# Fitting a minibinder to an aphid TOG domain

A cysteine lies among the helices of this binding site, with greasy side chains and charged ones as neighbours. The target is a TOG domain-containing protein from Aphidomorpha, possibly just one domain of it, and the binder has 90 residues. Every structure and outcome here is a model's prediction, and none is measured.

Target: MDTIIGCVTDLLPEKEPLDNPKEVIKSIQIRLKNTNSEEHIRAISDAIQVARHHPKLLKLHMNSINRKIVQLLNGQRIFDVRLACQSAGELFRTMRCTDRPLFDNIVTGLMNRTADKNQNIRIDANWALDKMVISIPPLYSIKSIANCSQHKNPAVKIAQLRLMHCVTVIADPMKILTGIAGLKKARQLILKSCVATIEDANAEIRFLSKKLMQLLKSTCYESFCSSLVQDISWDELKIAGKNLDMEDLAADILKKNIK

Starting binder: MSKKEKKIKKLAKKLIKNAKKYGLFFVDLKFVEEFIRAFLGDVENFFSSTGDLVPYIFKKIEKMDPEDRLATAWLILRLDDFIDVRKKKK

Modelled complex:
């Protein structure tokens, strides 16, 4: 038996495709609203099986499913929160829905759960966010991740910065820097998140912030400097320059009149 | 070669342990070993030349499936920690 790292959908095991998927989803909205918690769990499990094997059949029901996932993510029961995290991750992979505001509400719920007291919830939340990063277009992911910039908990900031780093590498740091293909807003949000955290009290947060800025700087210094001038205030630029060993950055930009 | 291979395996195990801390449980040890081996042209300078490395990495990433791309992004983020530990032992 091969050792596989990360069997993180233990609450949603792979099963043979449902015999009658159309019949199973016919009443999915009613089943999701049922007050019996075992019925809610079966309804979600059935929805995930349909997403895995028959995603087109599930498309019209995604709003009902996502509303239930948000409800469970905001709940108190460990099992419900874990199921919601694992379900969200599978649905990012299989359905790739970005309909707002439910998409943002799911991402916010997952980001909050990266700081959960329960280790298994933290693992499931991070796994689901990783599935978002590899499945969802970068602008949607970055916008939702950035909504958590003012979170007080260090674990949420750590998740934000590591996910932004991953998106930047996957989407191509040069495309992020130049803002092509509609990525200018993603660039702005990444740079603002970095300057907001580069002097954080938490050492891991400072490390991740600095690493992301250094990745962008090393990708193309000219494009990086131009991006800072466009997106970052003078006070923020001084902070960035200090922490990146670029204290003459502002002077260089003013001399060259880089815009 | 036995000493270099021992070092690769030790580094890979440390990276996998770190990956589990952040919920990246789908990254397997064999993938990490092959990643380290593929990028060890010059171990001491592998990431000191990021200007040359970035285009090479992005050509390789384009051909990877999504999970491998995420694992590669994460490995790039953390590899400096393990390189720096190696430098301190001289």
């Amino acid at each position: 038996m091969d050792t596989i790292i990360g069997c993180v959908t233990d609450l949603l095991p792979e099963k043979e495709p449902l015999d009658n998927p159309k019949e199973v989803i016919k009443s999915i909205q009613i089943r999701l609203k049922n007050t019996n918690s075992e019925e809610h769990i079966r309804a979600i499990s059935d929805a995930i099986q349909v997403a895995r094997h028959h995603p087109k059949l599930l498309k019209l029901h995604m709003n009902s499913i996502n509303r239930k996932i948000v409800q469970l993510l905001n709940g108190q029961r460990i099992f419900d929160v874990r199921l919601a995290c694992q379900s969200a991750g599978e649905l990012f992979r299989t359905m790739r829905c970005t309909d707002r505001p439910l998409f943002d509400n799911i991402v916010t719920g997952l980001m909050n759960r990266t700081a959960d007291k329960n280790q298994n919830i933290r693992i499931d939340a991070n796994w689901a966010l990783d599935k978002m990063v590899i499945s969802i277009p970068p602008l949607y992911s970055i916008k939702s991740i950035a909504n958590c910039s003012q979170h007080k908990n260090p674990a949420v900031k750590i998740a934000q910065l590591r996910l932004m780093h991953c998106v930047t590498v996957i989407a191509d740091p040069m495309k992020i820097l130049t803002g092509i293909a509609g990525l200018k807003k993603a660039r702005q949000l990444i740079l603002k998140s970095c300057v907001a955290t580069i002097e954080d009290a938490n050492a891991e947060i400072r490390f991740l912030s600095k690493k992301l800025m250094q990745l962008l700087k090393s990708t193309c210094y000219e494009s990086f400097c131009s991006s800072l001038v466009q997106d970052i205030s003078w006070d923020e630029l001084k902070i960035a320059g200090k922490n990146l060993d670029m204290e003459d950055l502002a002077a260089d930009i003013l001399k060259k009149n880089i815009k | 070669m036995s000493k270099k291979e021992k070092k690769i395996k030790k580094l890979a195990k440390k990276l996998i342990k770190n990956a589990k801390k952040y919920g990246l449980f789908f990254v397997d040890l064999k993938f990490v070993e092959e990643f380290i081996r593929a990028f060890l042209g010059d171990v001491e300078n592998f990431f000191s030349s990021t200007g040359d490395l970035v285009p090479y990495i992005f050509k390789k990433i384009e051909k990877m499936d999504p999970e491998d791309r995420l694992a590669t992004a994460w490995l790039i983020l953390r590899l400096d920690d393990f390189i720096d530990v190696r430098k301190k032992k001289k």

Mutations are always in the binder, and the residues they touch are the target's. Each trial is compared with the working design, the best so far, which is initially the starting binder.

## Trial 1

Problem: Binder Glu67 pairs with target Lys131, Ala73 rests on Cys166 and Val169, and Arg78 pairs with Glu204. What do Glu67Gly, Ala73Glu and Arg78Glu do to helix 4?

Solution: The modelled interaction gets much weaker, with no reliable placement of the binder. Plausibly, two salt bridges disappear while a charge enters a snug, nonpolar spot.

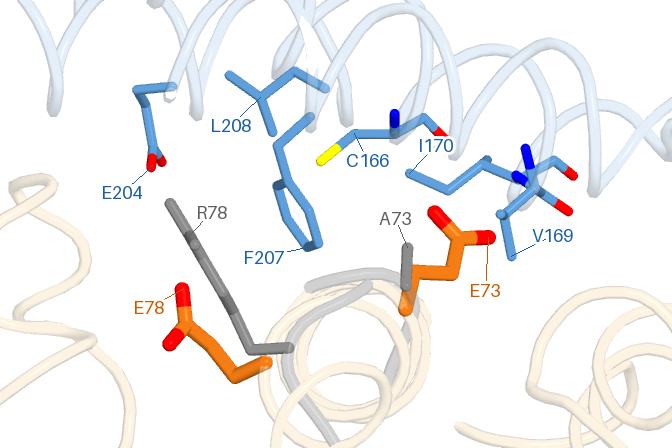
Ala73Glu and Arg78Glu near target Cys166, Val169 and Glu204, overlaid on the earlier pose, with old side chains gray, new ones orange and target residues blue. Each close-up shows one of several predicted models, with close polar atoms joined by dashes; some don't hold up in repeat predictions, and the text doesn't count them.

## Trial 2

Problem: Loop residue Leu24 lies against target Asp130, while Phe26 grazes Ile5 and Arg69 grazes Ile170. How do Leu24Lys, Phe26Trp and Arg69Tyr fare?

Solution: They underperform badly in silico. No dependable pose emerges, so contacts cannot say which is responsible.

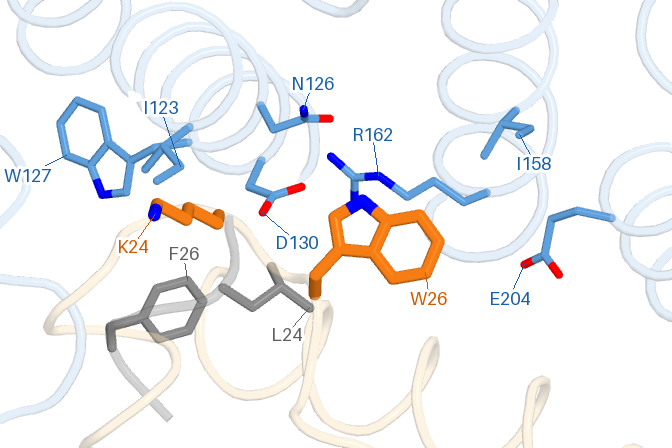
Phe26Trp and Leu24Lys with target Trp127, Asp130 and Arg162, overlaid on the earlier pose.

## Trial 3

Problem: Glu67 reaches target Lys131, Arg69 brushes Ile170, and Leu77 sits against His165, Leu208 and Lys211. What follows from Glu67Asp, Arg69Glu and Leu77Val?

Solution: The set is expected to hurt greatly, and the pose is uncertain. The shorter aspartate and valine may fall short of their partners.

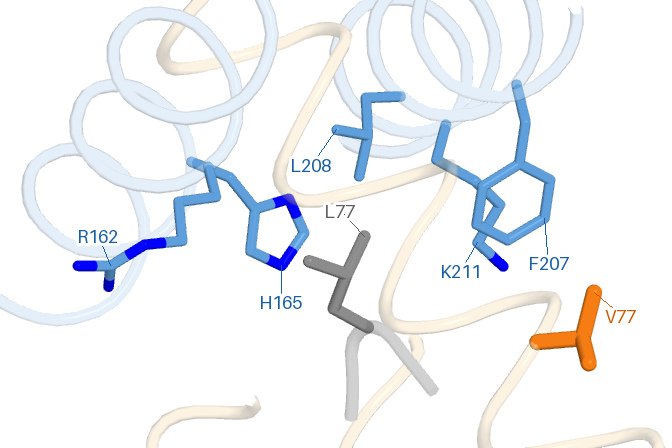
Leu77Val with target His165, Leu208 and Lys211, overlaid on the earlier pose.

## Trial 4

Problem: Val54, on helix 3, skims target Ser218 and Thr219. Leu70 nestles among Asp130, Ile134, Cys166 and Ile170, and Leu77 meets Leu208. What about Val54Leu, Leu70Met and Leu77Asp?

Solution: The modelled interaction gets weaker and the binder finds no settled position. One suspect is aspartate at 77, since burying a carboxylate against leucine is costly.

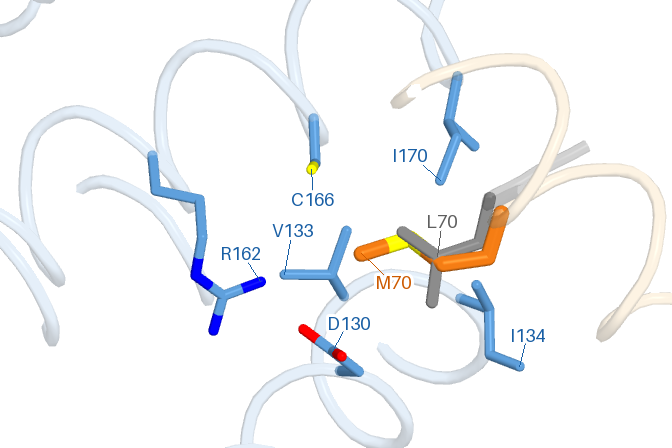
Leu70Met with target Ile134, Cys166 and Ile170.

## Trial 5

Problem: Phe25 contacts target Ile5, Val8 and Ile123, and hydrogen-bonds to Ile5 backbone to backbone. Leu70 covers Cys166, and Arg78 pairs with Glu204. What happens with Phe25Leu, Leu70Arg and Arg78Lys?

Solution: This variant underperforms in silico, without a trustworthy pose. Lysine preserves the charge at 78, but arginine at 70 brings one to a mostly hydrophobic patch, which may be the larger disturbance.

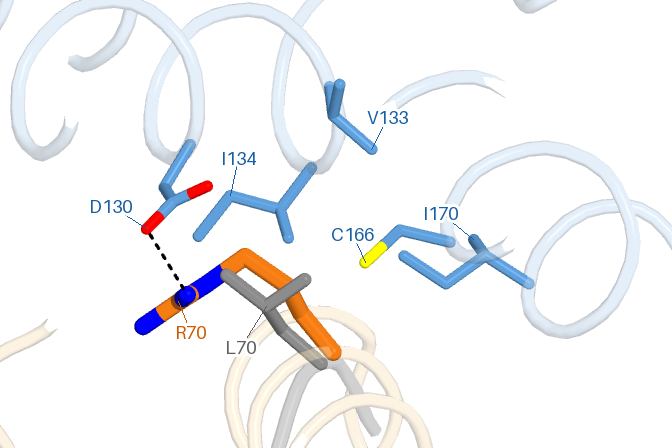
Leu70Arg with target Asp130, Ile134 and Cys166.

## Trial 6

Problem: Tyr22, on helix 1, leans on target Arg162 and hydrogen-bonds to Glu204. Leu70 and Ala73 both touch Cys166. How does the site take Tyr22Val, Leu70Tyr and Ala73Glu?

Solution: These mutations are expected to hurt, and the docking is unclear. Valine lacks tyrosine's hydroxyl, and the two larger side chains may crowd the cysteine.

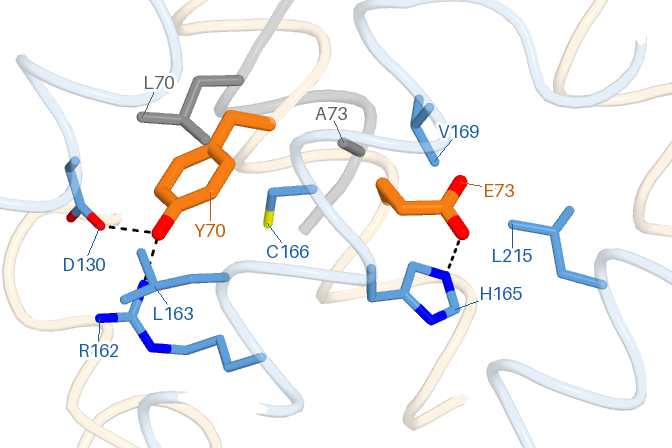
Leu70Tyr and Ala73Glu with target Asp130, Cys166 and Val169.

## Trial 7

Problem: Loop residue Asp28 just reaches target Ile5. Phe58 rests on Val169, Asp172 and Pro173, and Leu77 on His165, Leu208 and Lys211. What do Asp28Phe, Phe58Trp and Leu77Ile bring?

Solution: Together they make the modelled interaction weaker. With no credible pose to inspect, this trial alone cannot separate their effects.

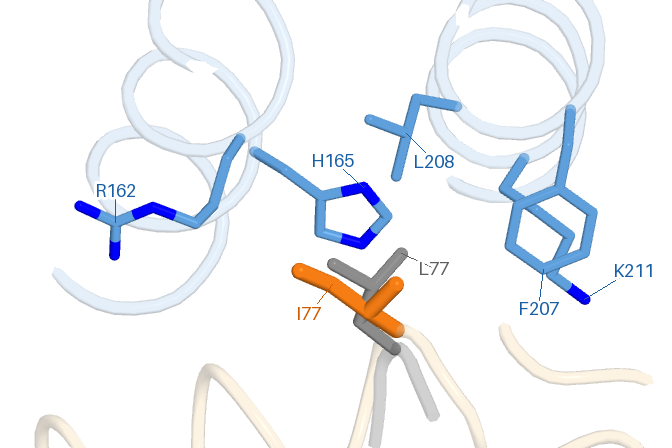
Leu77Ile with target His165, Phe207 and Leu208.

## Trial 8

Problem: Lys20 has no lasting target contact, Gly23 lightly touches Ile123, Asn126 and Trp127, and Leu70 sits by Ile134 and Ile170. Where do Lys20Tyr, Gly23Ile and Leu70Lys lead?

Solution: The variant underperforms by a wide margin in silico and cannot be placed with confidence. The loop may need glycine's flexibility, and lysine may suit the greasy patch poorly.

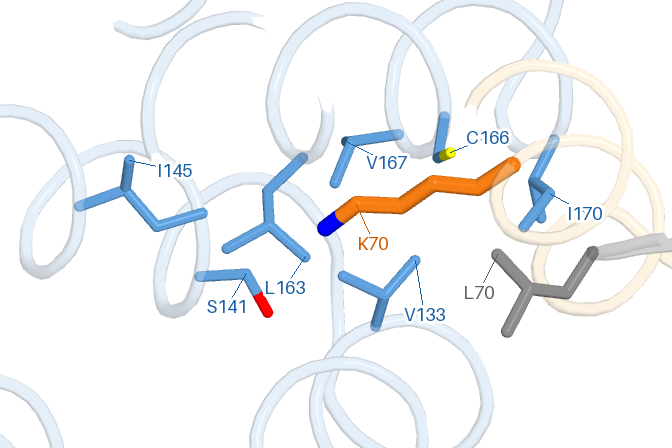
Leu70Lys with target Val133, Cys166 and Ile170, overlaid on the earlier pose.

## Trial 9

Problem: Leu70 meets target Ile134 and Cys166, and Leu77 meets His165, Leu208 and Lys211. What is the effect of Leu70Phe with Leu77Arg?

Solution: The pair is expected to hurt severely, and no firm pose appears. A rigid ring may not fit at 70, or Lys211 may repel the arginine.

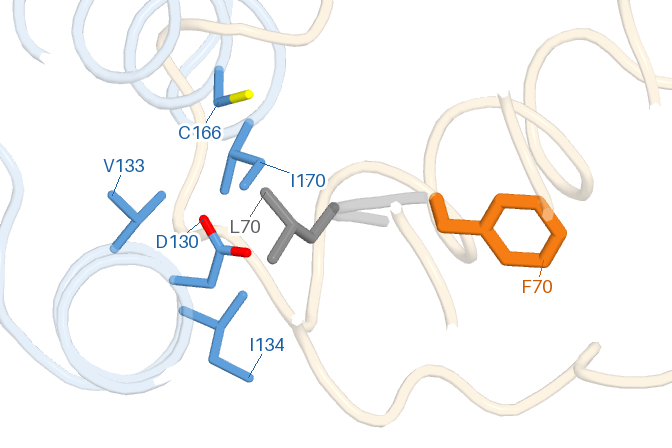
Leu70Phe with target Ile134, Cys166 and Ile170, overlaid on the earlier pose.

## Trial 10

Problem: Phe58 lies over target Val169, Asp172 and Pro173, and Leu77 over His165, Leu208 and Lys211. How do Phe58Trp and Leu77Ile behave when Asp28 stays?

Solution: The modelled interaction gets much stronger, and both mutations enter the working design. Trp58 rests on Asp172 and Pro173. Ile77 keeps His165 and Leu208 and trades Lys211 for Phe207, while binder Asp52 gains a hydrogen bond to Ser218. A broader ring and a differently branched side chain probably fit these surfaces more closely, though the credit cannot be divided. Trial 7 differs only by Asp28Phe, so that mutation is what spoils the pair there.

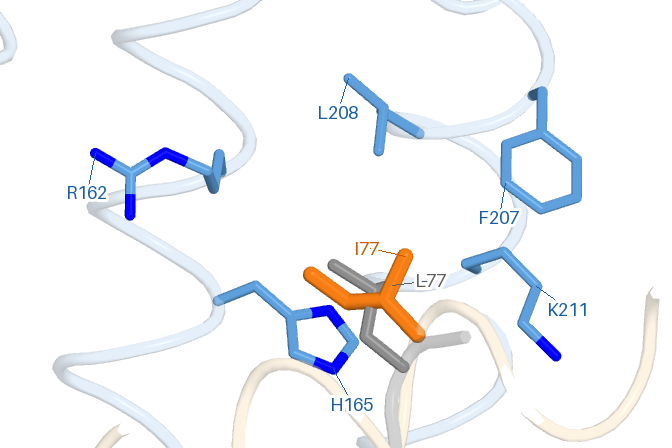
Leu77Ile with target His165, Phe207, Leu208 and Lys211.

## Trial 11

Problem: In the working design, Tyr22 lies against target Glu204, and Asp28 has no regular partner. What comes of Tyr22Lys and Asp28Ala?

Solution: They underperform heavily in silico, leaving the pose in doubt. Lysine could complement Glu204, but the ring may matter more, or Asp28 may support the binder's own loop.

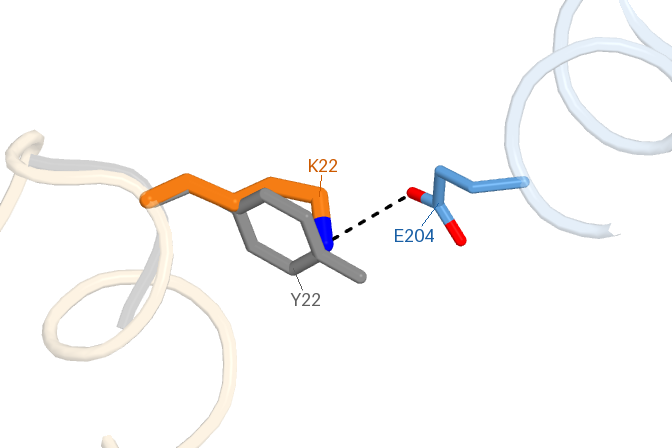
Tyr22Lys with target Glu204.

## Trial 12

Problem: Phe25 now touches target Ile123, and Phe26 touches Gly6, Trp127 and Asp130. Leu29, on helix 2, has no consistent contact. What do Phe25Tyr, Phe26Thr and Leu29Arg change?

Solution: The trio is expected to help and is carried forward. Tyr25 only brushes Ile5 and Asp130, Thr26 skims Ile5, Gly6 and Trp127, and Arg29 settles against Asp2. Arginine near an acid may contribute, but the lighter loop contacts do not readily explain the gain.

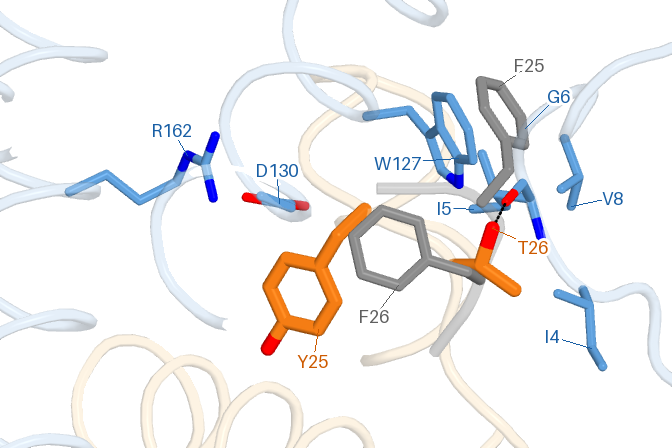
Phe25Tyr and Phe26Thr with target Ile5, Gly6, Trp127 and Asp130, the old binder overlaid on the new pose.

## Trial 13

Problem: Leu24 grazes target Asp130 and Arg162, while Leu70 sits among Asp130, Ile134, Cys166 and Ile170. How do Leu24Ser and Leu70Arg compare?

Solution: The modelled interaction gets far weaker. Ser24 merely brushes Ile5. Arg70 keeps leucine's neighbours, adds Val133 and forms a salt bridge with Asp130, but comes close to the positive Arg162. Binder Ile77 gains contact with Phe207, while Asp52 loses Ser218 and Ile76 loses Val169. Repulsion and disturbed packing may outweigh the new bridge, although the serine could share the blame.

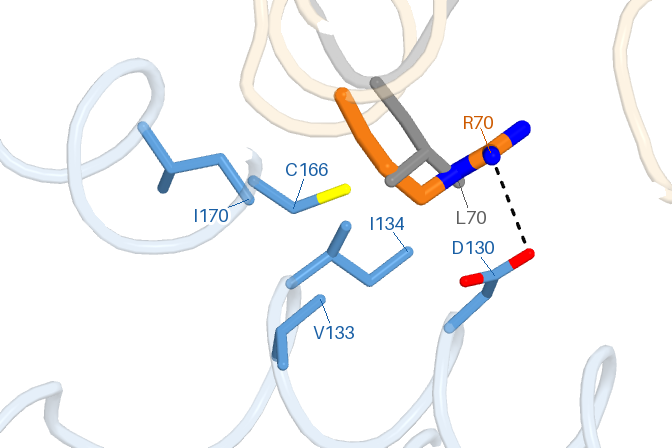
Leu70Arg with target Asp130, Val133, Ile134, Cys166 and Ile170.

## Trial 14

Problem: Asp52 hydrogen-bonds to target Ser218, and Val54 fits against Pro173 and Leu215. What do Asp52Val and Val54Ile do?

Solution: They are expected to hurt considerably. The binder shifts, Val52 only grazes Thr219, and Ile54 keeps Leu215 but loses Pro173. Binder Ile76 also leaves Val169. Valine's side chain cannot hydrogen-bond, and extra bulk at 54 may nudge helix 3 aside.

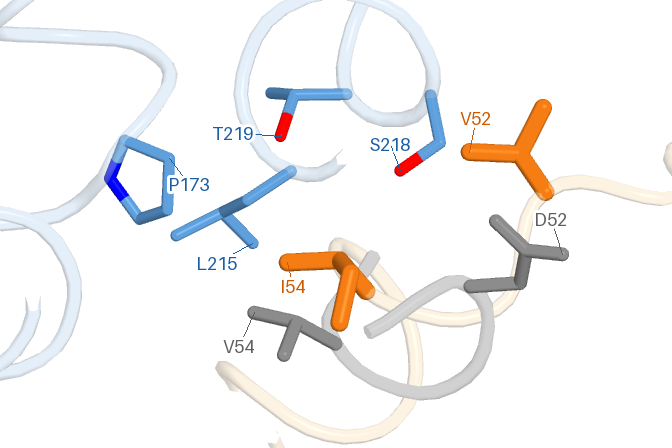
Val54Ile and Asp52Val with target Pro173, Leu215, Ser218 and Thr219.

## Trial 15

Problem: Lys17 has no persistent target contact, and Leu24 skims Asp130 and Arg162. Arg69 now lies on Ile170 and hydrogen-bonds to its backbone. What results from Lys17Gly, Leu24Val and Arg69Glu?

Solution: In silico, the variant underperforms sharply and has no convincing pose. Glycine may loosen helix 1, and glutamate cannot donate a hydrogen bond as arginine does.

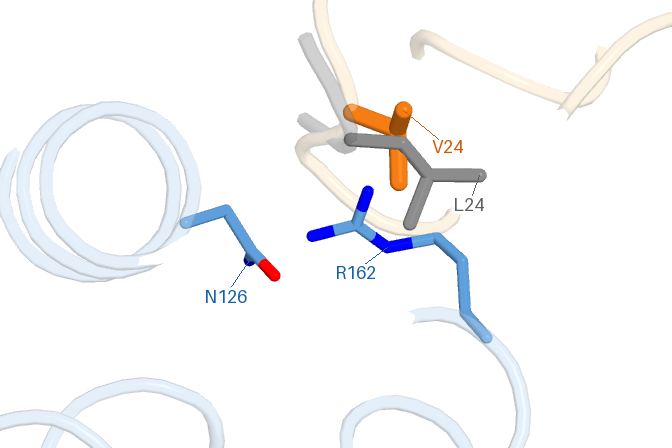
Leu24Val with target Asn126 and Arg162.

## Trial 16

Problem: Lys17 has no fixed partner, Arg69 contacts target Ile170, and Asp81 just reaches Phe207. What about Lys17Arg, Arg69Lys and Asp81Glu?

Solution: This variant outperforms the working design in silico and replaces it. Arg17 still has no stable contact, Lys69 stays on Ile170 without the hydrogen bond, and Glu81 rests on Phe207. Binder Tyr22 gains Ile158 and a hydrogen bond to Glu204, and Tyr25 hydrogen-bonds to Gln119. Every charge is preserved, and glutamate's extra reach may help, but no mutation is tested alone.

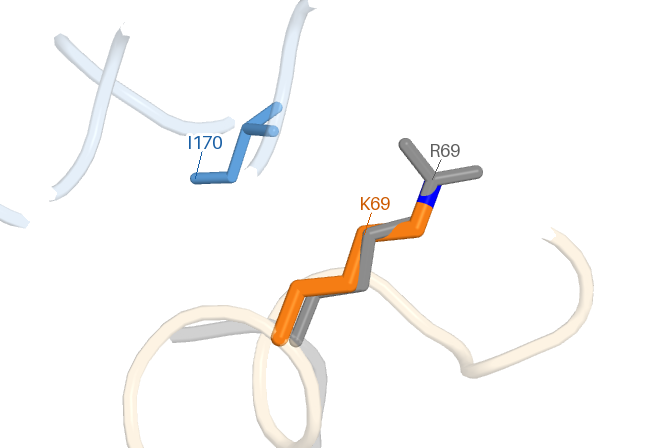
Arg69Lys with target Ile170.

## What the target asks of a binder

The best design combines trials 10, 12 and 16. Its interface is confidently predicted, and its modelled interaction is much stronger than the starting binder's.

Final binder: MSKKEKKIKKLAKKLIRNAKKYGLYTVDRKFVEEFIRAFLGDVENFFSSTGDLVPYIWKKIEKMDPEDKLATAWLIIRLDEFIDVRKKKK

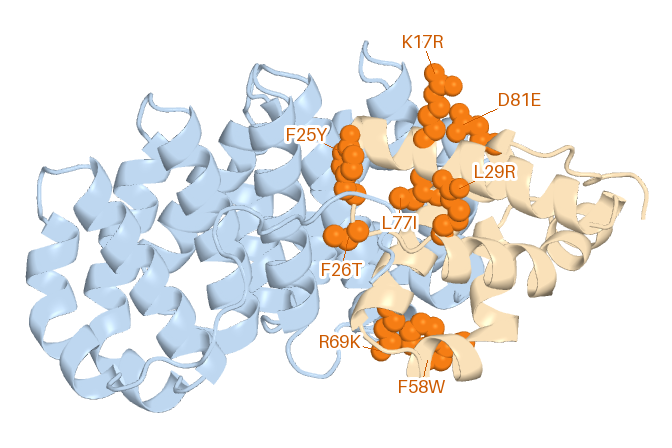
The final complex, target pale blue and binder pale orange, with side chains that differ from the start as orange spheres.

The predictions favor a hydrophobic face on binder helix 4. Leu70 covers target Ile134, Cys166 and Ile170, a small Ala73 fits over Cys166 and Val169, Ile76 meets Val169, and Ile77 meets His165, Phe207 and Leu208. Around that face they favor matched charges: binder Glu67, Arg78 and Asp80 pair with target Lys131, Glu204 and Lys211.

On either side, the favored binder has a broad ring at 58 over target Pro173, a compact valine at 54 against Leu215, and hydrogen-bonding side chains at 22, 25 and 52 for Glu204, Gln119 and Ser218.

The predictions disfavor charges at binder positions 70, 73 and 77, glutamate at 69 and phenylalanine at 28. Every variant that replaces Tyr22, Leu24 or Leu70 also underperforms. Because mutations come in groups, most of these warnings are inferences from patterns across trials.